Mutations in a nanobody modelled against a Photobacterium PRD domain-containing protein

Target, a PRD domain-containing protein from Photobacterium: MKERLQLLQEAAVISAESANRCHKISELIETRLKVDTENEQFQMLIIHLARAFDRINNGAPIDHGMDDEMFAEIMMDPIFPQVDILNREIIRIMNVVVPKAENSFFLSNILSLYYSVSEEA

Starting binder, a nanobody (VHH): QVQLQESGGGLVQAGGSLRLSCAASGSTIRYSFMGWYRQAPGKEREFVATIIITGGTSYADSVKGRFTISRDNAKNTVYLQMNSLKPEDTAVYYCAVIFFMNSKDRGDFSYWGQGTQVTVSS

Predicted structure:
């Protein structure tokens, strides 16, 4: 994961700060979920968080979140409490105020990751 | 890396039906959000349908009641059942893995198939 974030930073796809924070986030997730670094959901989640960090830090967060009815289904999922806990820890590492619209996609992608890992286990 | 292959397109008369398939390989789609998009000549690619991991679905207004997205996780395949087809439905249809990013980021982090042509004659 660190090497991929470095390549994206060197290519100016993400900022140096987002690469550094998302490296720490990737270590948290690897430890918490014991996810394989080659897991596609994991890789895409980390890249998504890095680009979201840059949007938020540059004052240009997305305006529209996930569709309300679809997001309600995400929040009713039995493992959502675990997803929410991990998401709060991730936001603490990001150290920015995450708007609701951005956070709706964080939560949805983290839920997808939890199910991806549970199938591997 | 997931690879997507669409099939089931073709020429159909107005009022007819087609079922599109999107076979995924290289990774399971069970825990991915999946969508169908379409692009008519000279137009931008537009949203058609999506299915999320919890089974919820969403449709463009132009296709509601006529199109149905579904998923068969055992076959690692997504379907689009298209009924009551209209000439306006003529387009190349694309399957996609969606990571629920804003519209600006969707193209960067979504995987797309090659597309399948649907032509609806009057």
């Amino acid at each position: 994961m660190k090497e991929r974030l470095q390549l994206l930073q060197e290519a100016a796809v993400i900022s140096a700060e987002s690469a550094n924070r998302c490296h720490k986030i990737s270590e948290l997730i690897e430890t918490r979920l014991k996810v394989d670094t080659e897991n596609e959901q994991f890789q895409m989640l980390i890249i998504h968080l890095a680009r979201a960090f840059d949007r938020i830090n540059n004052g240009a967060p997305i305006d529209h979140g996930m569709d309300d009815e679809m997001f309600a289904e995400i929040m009713m999922d039995p493992i959502f409490p675990q997803v929410d806990i991990l998401n709060r820890e991730i936001i603490r590492i990001m150290n920015v105020v995450v708007p609701k619209a951005e956070n709706s996609f964080f939560l949805s992608n983290i839920l997808s990751l939890y199910y991806s890992v549970s199938e591997e286990a | 890396q997931v690879q997507l292959q669409e099939s089931g397109g073709g020429l159909v008369q107005a009022g007819g039906s087609l079922r599109l398939s999107c076979a995924a390989s290289g990774s399971t789609i069970r825990y991915s959000f999946m969508g169908w998009y379409r692009q008519a000549p000279g137009k931008e690619r537009e949203f058609v349908a999506t299915i999320i991991i919890t089974g919820g679905t969403s449709y463009a207004d132009s296709v509601k009641g006529r199109f149905t997205i579904s998923r068969d996780n055992a076959k690692n395949t997504v379907y689009l059942q298209m009924n009551s087809l209209k000439p306006e439905d003529t387009a190349v249809y694309y399957c996609a893995v969606i990571f629920f990013m804003n519209s600006k980021d969707r193209g960067d982090f979504s995987y797309w198939g090659q597309g399948t042509q649907v032509t609806v004659s009057s």

The site is mostly helical, with a loop contributing target residues between Ile62 and Asp67. Initially, the binder's CDR1 meets target Glu40, Gln41 and the Ser112 to Glu119 stretch, CDR2 lies against Met70, Glu73 and Ile74, and CDR3 reaches Met44, His48 and Arg51. Numbering is sequential along each chain and follows no antibody scheme. All structures and binding effects described here are computed, not measured. Each mutant is made from, and compared with, the best design so far.

It would seem that F100W leaves predicted affinity about where it was. In CDR3, Phe100 only grazes target His48, Phe105 and Asn109, and the larger tryptophan makes no firmer contact. Phenylalanine stays.

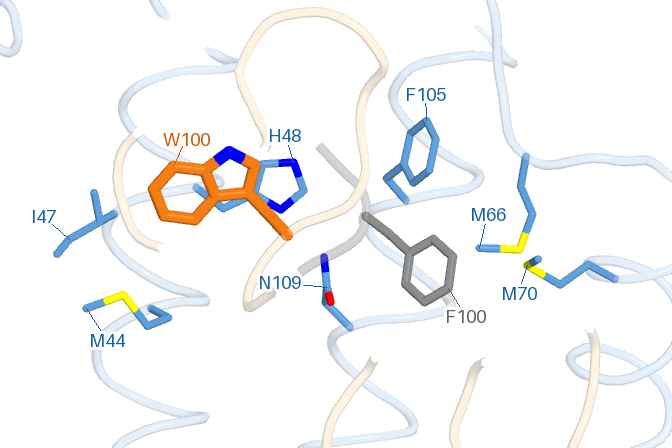
F100W near target His48, Phe105 and Asn109, with the old side chain gray, the new one orange and target residues blue. In every panel, a dashed line is a polar contact in that particular model; the discussion ignores those that don't recur across predictions.

The T50K/S58D/D105E mutant is a weaker predicted binder than the best design so far and is dropped. It has no reliable pose. Binder Thr50 had packed on target Met70, which Ser58 brushed, so charges beside this nonpolar side chain may be costly. Lengthening binder Asp105 could also disturb its salt bridge with target Arg51.

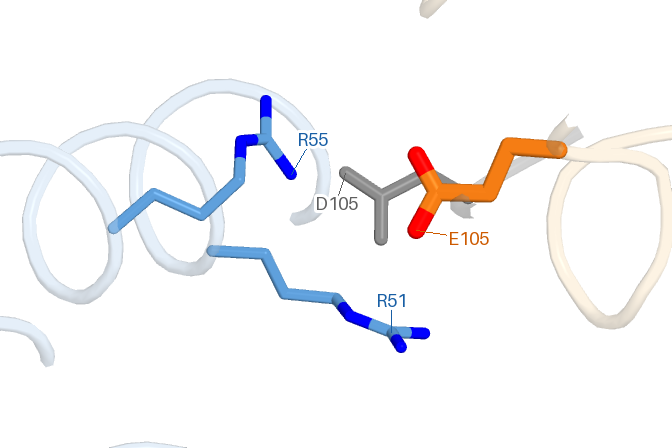
D105E with target Arg51 and Arg55.

For S58Y/M101P/Y111M, the computed result is a gain in binding, and all three mutations are kept. The pose shifts. Binder Tyr58 packs on target Glu69 and Met70 and hydrogen-bonds to Glu73, whereas serine hardly reached the surface. Position 101 trades target His48 for Met66 and Phe105, nonpolar partners suited to a proline ring. Binder Met111 makes no lasting contact, while Ile52 gains target Glu73 and Phe100 gains Ile62. No single mutation can be credited.

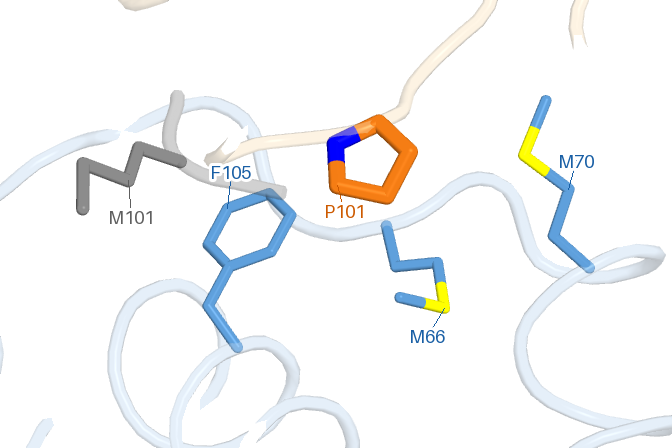
M101P with target Met66, Met70 and Phe105, the old binder laid onto the new pose.

Under F100T, predicted affinity moves upward, and threonine is carried forward. In the shifted pose, binder Phe100 packed on target His48, Ile62 and Phe105. Threonine keeps only Phe105, but neighbouring binder Phe99 recovers a backbone hydrogen bond to target Asn109 seen in the starting design. The smaller side chain may let the loop settle better.

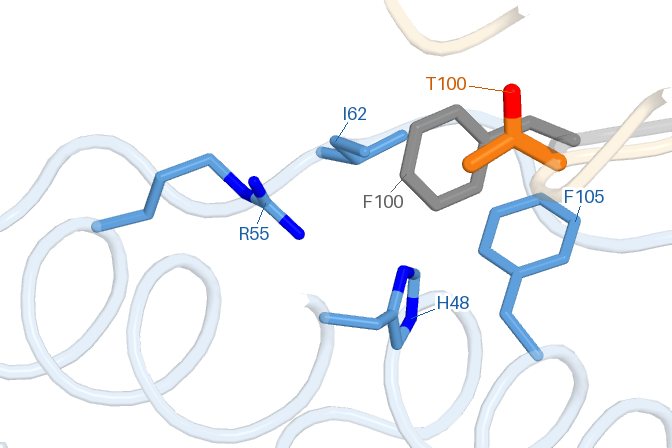
F100T with target His48, Ile62 and Phe105.

Y31P/I53L/Y58F appears to leave predicted affinity far lower and is discarded. No dependable pose emerges. Binder Tyr31 had packed on target Tyr115, Ser116 and Glu119, with a backbone hydrogen bond to Ser112 that proline could disrupt. Leucine reshapes the side chain resting on target Leu111, and Phe58 lacks the hydroxyl available for bonding to target Glu69 and Glu73.

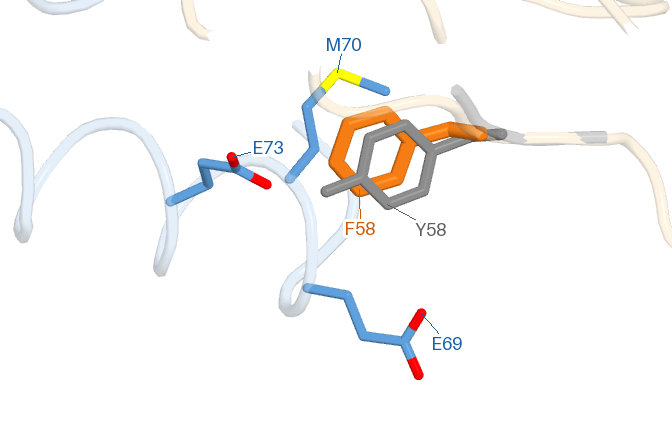
Y58F with target Glu69, Met70 and Glu73.

The S27N/S103D/F109L mutant is predicted to bind more weakly and is not kept. Binder position 27 switches its hydrogen bond from target Glu40 to Glu120. Ser103 had hydrogen-bonded to target Asp67, but aspartate finds no stable partner, plausibly through charge repulsion. Position 109 moves from target Arg55 and Ile62 to Ile47 and His48. Binder Tyr58 also loses its bond to the target Glu69 backbone, and new packing by binder Phe99 and Asp108 does not compensate.

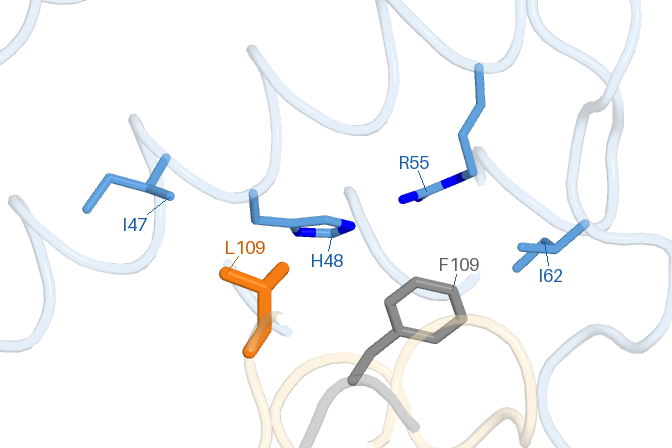
F109L with target Ile47, His48, Arg55 and Ile62.

For F33L, the computed result is a large loss in binding, so phenylalanine stays. This CDR1 ring packs on target Met66, Ile74 and Ser108, and with leucine the binder cannot be placed confidently. Since leucine is also hydrophobic, the ring's size and flat shape probably matter.

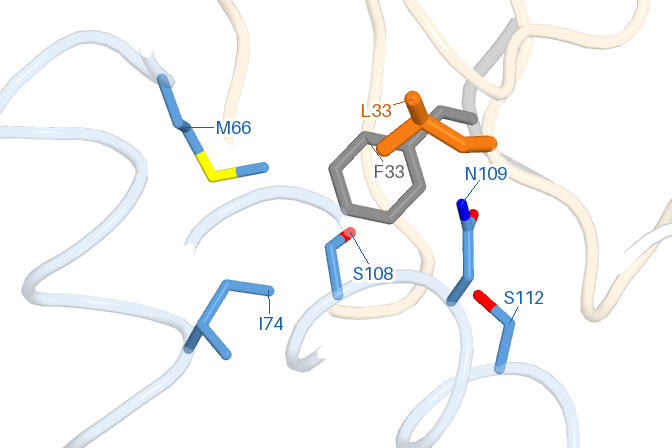
F33L with target Met66, Ile74 and Ser108.

Under T50W/G55H/N102Q, predicted affinity falls sharply, and the mutant is set aside. Its pose is uncertain. Tryptophan may crowd target Met70, and histidine adds bulk where binder Gly55 skimmed target Glu73. Binder Asn102 had hydrogen-bonded to target Asp67 and the Gly65 backbone, a geometry that the longer glutamine may miss.

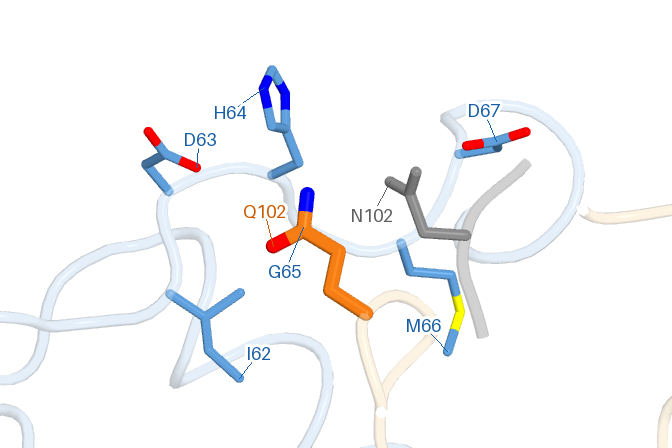
N102Q with target Gly65, Met66 and Asp67, the mutant laid onto the earlier design's pose.

It would seem that T50E/G55S/P101R leaves predicted affinity much lower, and it is dropped. The model finds no convincing pose. Charges now replace binder Thr50, against target Met70, and Pro101, against target Met66 and Phe105, which probably suits neither nonpolar patch. The effect of serine at binder position 55 cannot be separated.

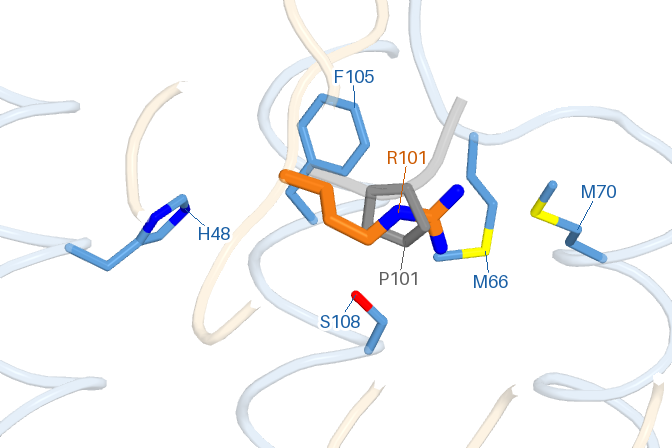
P101R with target Met66, Met70 and Phe105, the mutant laid onto the earlier design's pose.

The S27T/I53L/P101E mutant is a far weaker predicted binder and is discarded. It too lacks a reliable pose. Glutamate, like arginine, brings a charge toward target Met66 and Phe105 and removes proline's backbone constraint. Changes to binder Ser27, bonded to target Glu40, and Ile53, packed on target Leu111, may contribute.

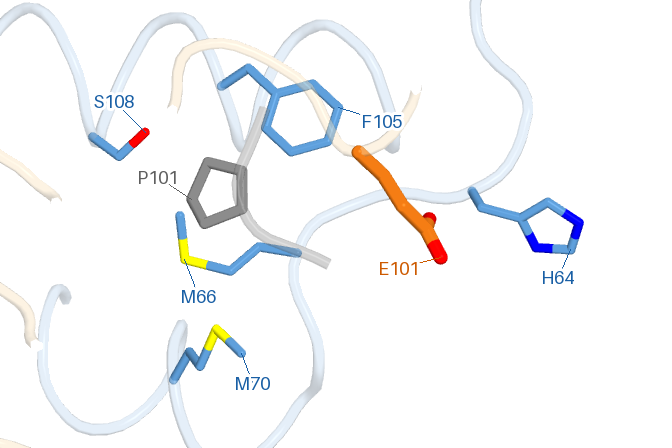
P101E with target Met66, Met70 and Phe105, the mutant laid onto the earlier design's pose.

For Y31R/I52L/F109N, the computed result is a large loss in binding, and nothing is retained. No pose is trustworthy. Arginine may fit poorly where binder Tyr31 lay along target Tyr115, and asparagine removes the ring that covered target Arg55 and Ile62. The change at binder Ile52, against target Glu73, is chemically milder.

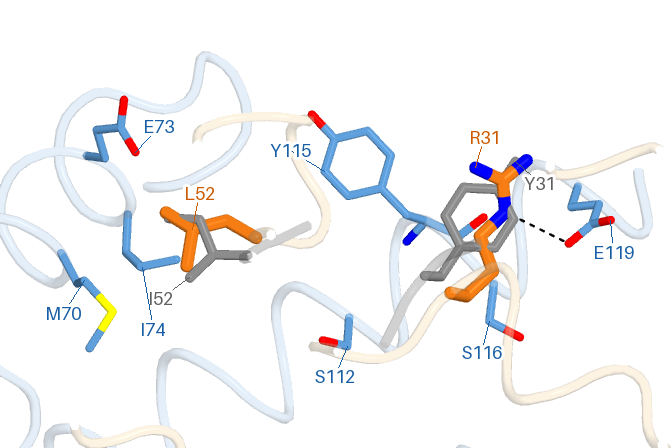
Y31R and I52L with target Met70, Glu73, Tyr115 and Glu119.

Under Y31H/I52L/S103R, predicted affinity moves upward, making this the best design so far. Binder His31 preserves tyrosine's contacts, including hydrogen bonds to target Ser112 and Glu119. Leu52 adds target Met70 to its packing on Glu73, so I52L alone is unlikely to explain the preceding loss. Binder Arg103 keeps the backbone bond to target Asp67 and forms salt bridges with Asp67 and Glu69, a plausible benefit on this acidic patch.

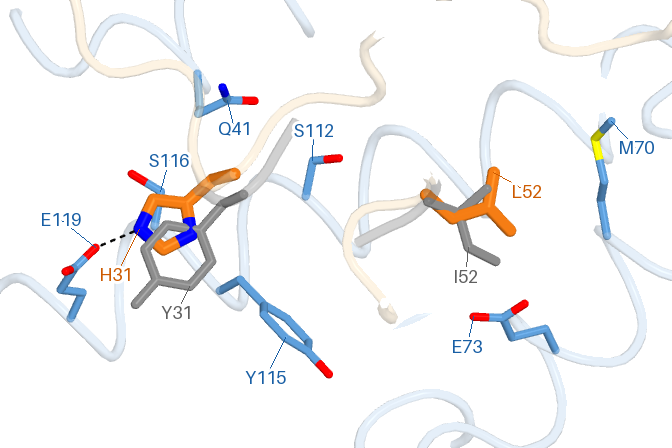
Y31H and I52L with target Met70, Glu73, Ser112, Tyr115 and Glu119.

G56H/Y58F/R103H appears to leave predicted affinity far lower and is not kept. Binder Phe58 still packs but loses its hydrogen bonds to target Glu69 and Glu73, and His103 contacts target Asp67 without the salt bridges. His56 bonds to target Glu73 in place of glycine's backbone, while binder Thr54 loses its bond there. Binder Phe33 and Leu52 also leave target Met66 and Met70, respectively. New contacts from binder Asn102 do not offset these losses.

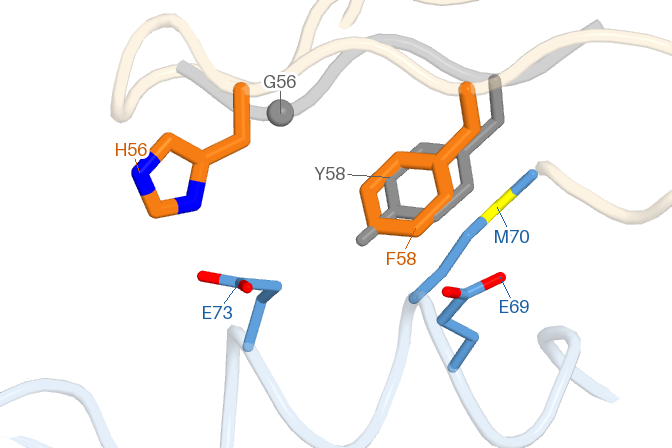
Y58F and G56H with target Glu69, Met70 and Glu73.

The F33S/L52M/G56D mutant is predicted to bind much more weakly and is dropped. It cannot be placed with confidence. Losing the binder's Phe33 ring could suffice, as F33L suggests. Aspartate also brings negative charge to where binder Gly56 bonded to target Glu73, and methionine alters the side chain packed on target Met70.

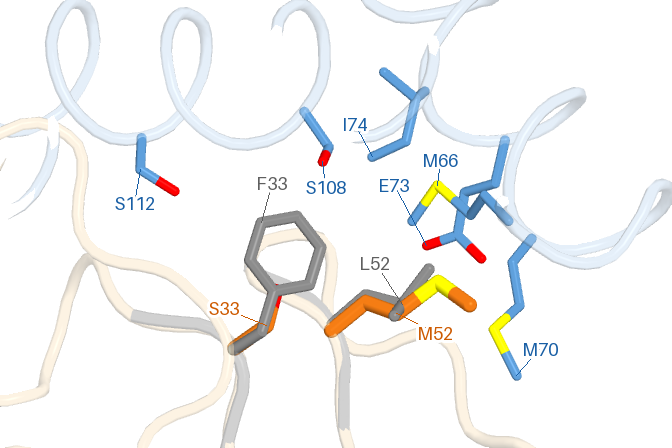
L52M and F33S with target Met66, Met70, Glu73 and Ile74, the mutant laid onto the earlier design's pose.

For H31T/R103K/F109W, the computed result is a gain in binding, and all three mutations are kept. Binder Thr31 retains histidine's packing and backbone bond, exchanging a hydrogen bond to target Glu119 for one to Gln41. Lys103 still touches target Asp67 but forms a salt bridge only with Glu69. The broader ring of binder Trp109 covers target Arg51 as well as Arg55 and Ile62. Together these seem to outweigh binder Ser27 losing its side-chain bond to target Glu40.

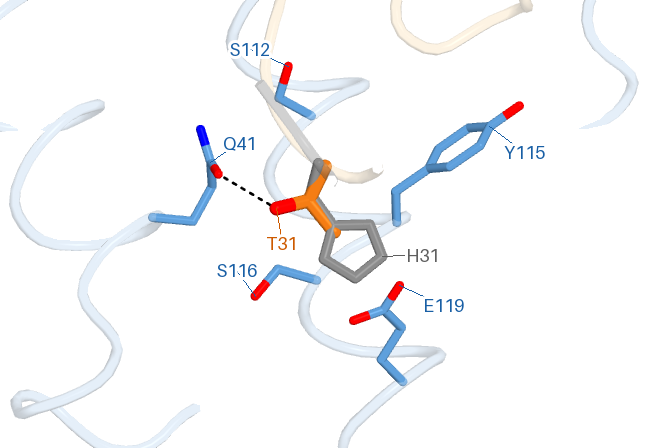
H31T with target Gln41, Ser112, Tyr115 and Glu119.

Under S27I/T31Q/I53G, predicted affinity drops steeply, and the mutant is discarded. Binder position 27 trades a backbone bond to target Glu40 for packing on Met44, and Gln31 loses target Gln41 and Glu119. Glycine removes the packing of binder Ile53 on target Leu111, Ser112 and Tyr115, probably leaving a gap. Binder Arg30 and Thr54 also lose packing.

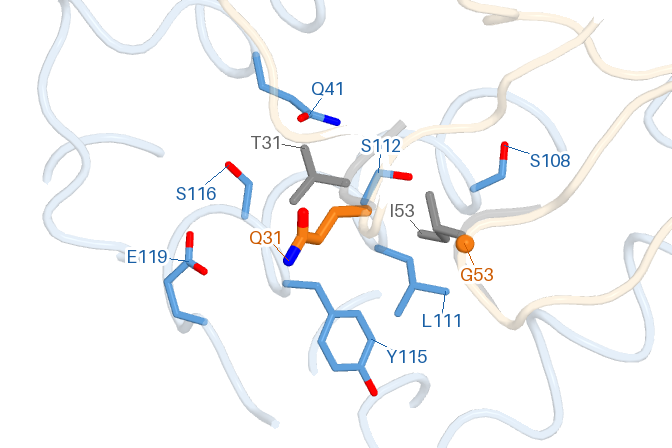
T31Q and I53G with target Gln41, Leu111, Ser112, Tyr115 and Glu119.

The best design overall carries Y31T/I52L/S58Y/F100T/M101P/S103K/F109W/Y111M. It is predicted to bind far better than the starting design, and its interface is modelled with confidence.

Final binder: QVQLQESGGGLVQAGGSLRLSCAASGSTIRTSFMGWYRQAPGKEREFVATILITGGTYYADSVKGRFTISRDNAKNTVYLQMNSLKPEDTAVYYCAVIFTPNKKDRGDWSMWGQGTQVTVSS

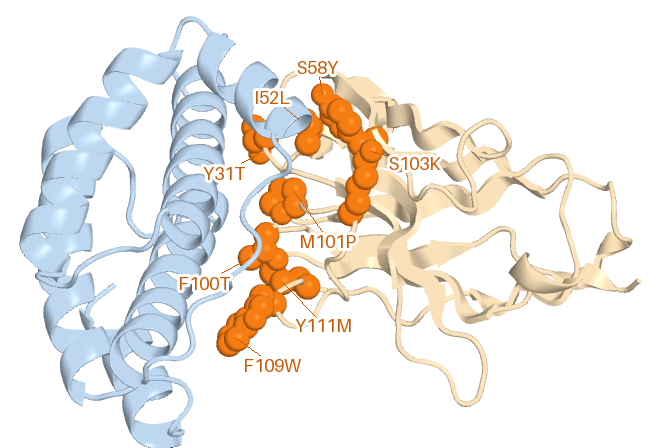
The final complex, with the target pale blue, the binder pale orange and side chains that differ from the start as orange spheres.

Against this target, the predictions favor close nonpolar packing bordered by polar contacts. Single mutations support an aromatic ring at binder position 33, against target Met66 and Ile74, and a small threonine at 100. The remaining preferences are inferred from combined mutations. Binder Thr50 and Leu52 suit target Met70, Pro101 suits Met66 and Phe105, and Ile53 suits Leu111 and Tyr115. The target's acidic Asp67, Glu69 and Glu73 pair well with the binder's Tyr58 hydroxyl, Gly56 backbone, Asn102, and lysine or arginine at 103. Binder position 31 accepts tyrosine, histidine or threonine, each keeping the backbone bond to target Ser112, while 109 favors a large aromatic against target Arg55 and Ile62. The predictions argue against charge at binder positions 50 and 101, bulk at 50, acids at 56, 58 and 103, and smaller side chains at 33, 53 and 109.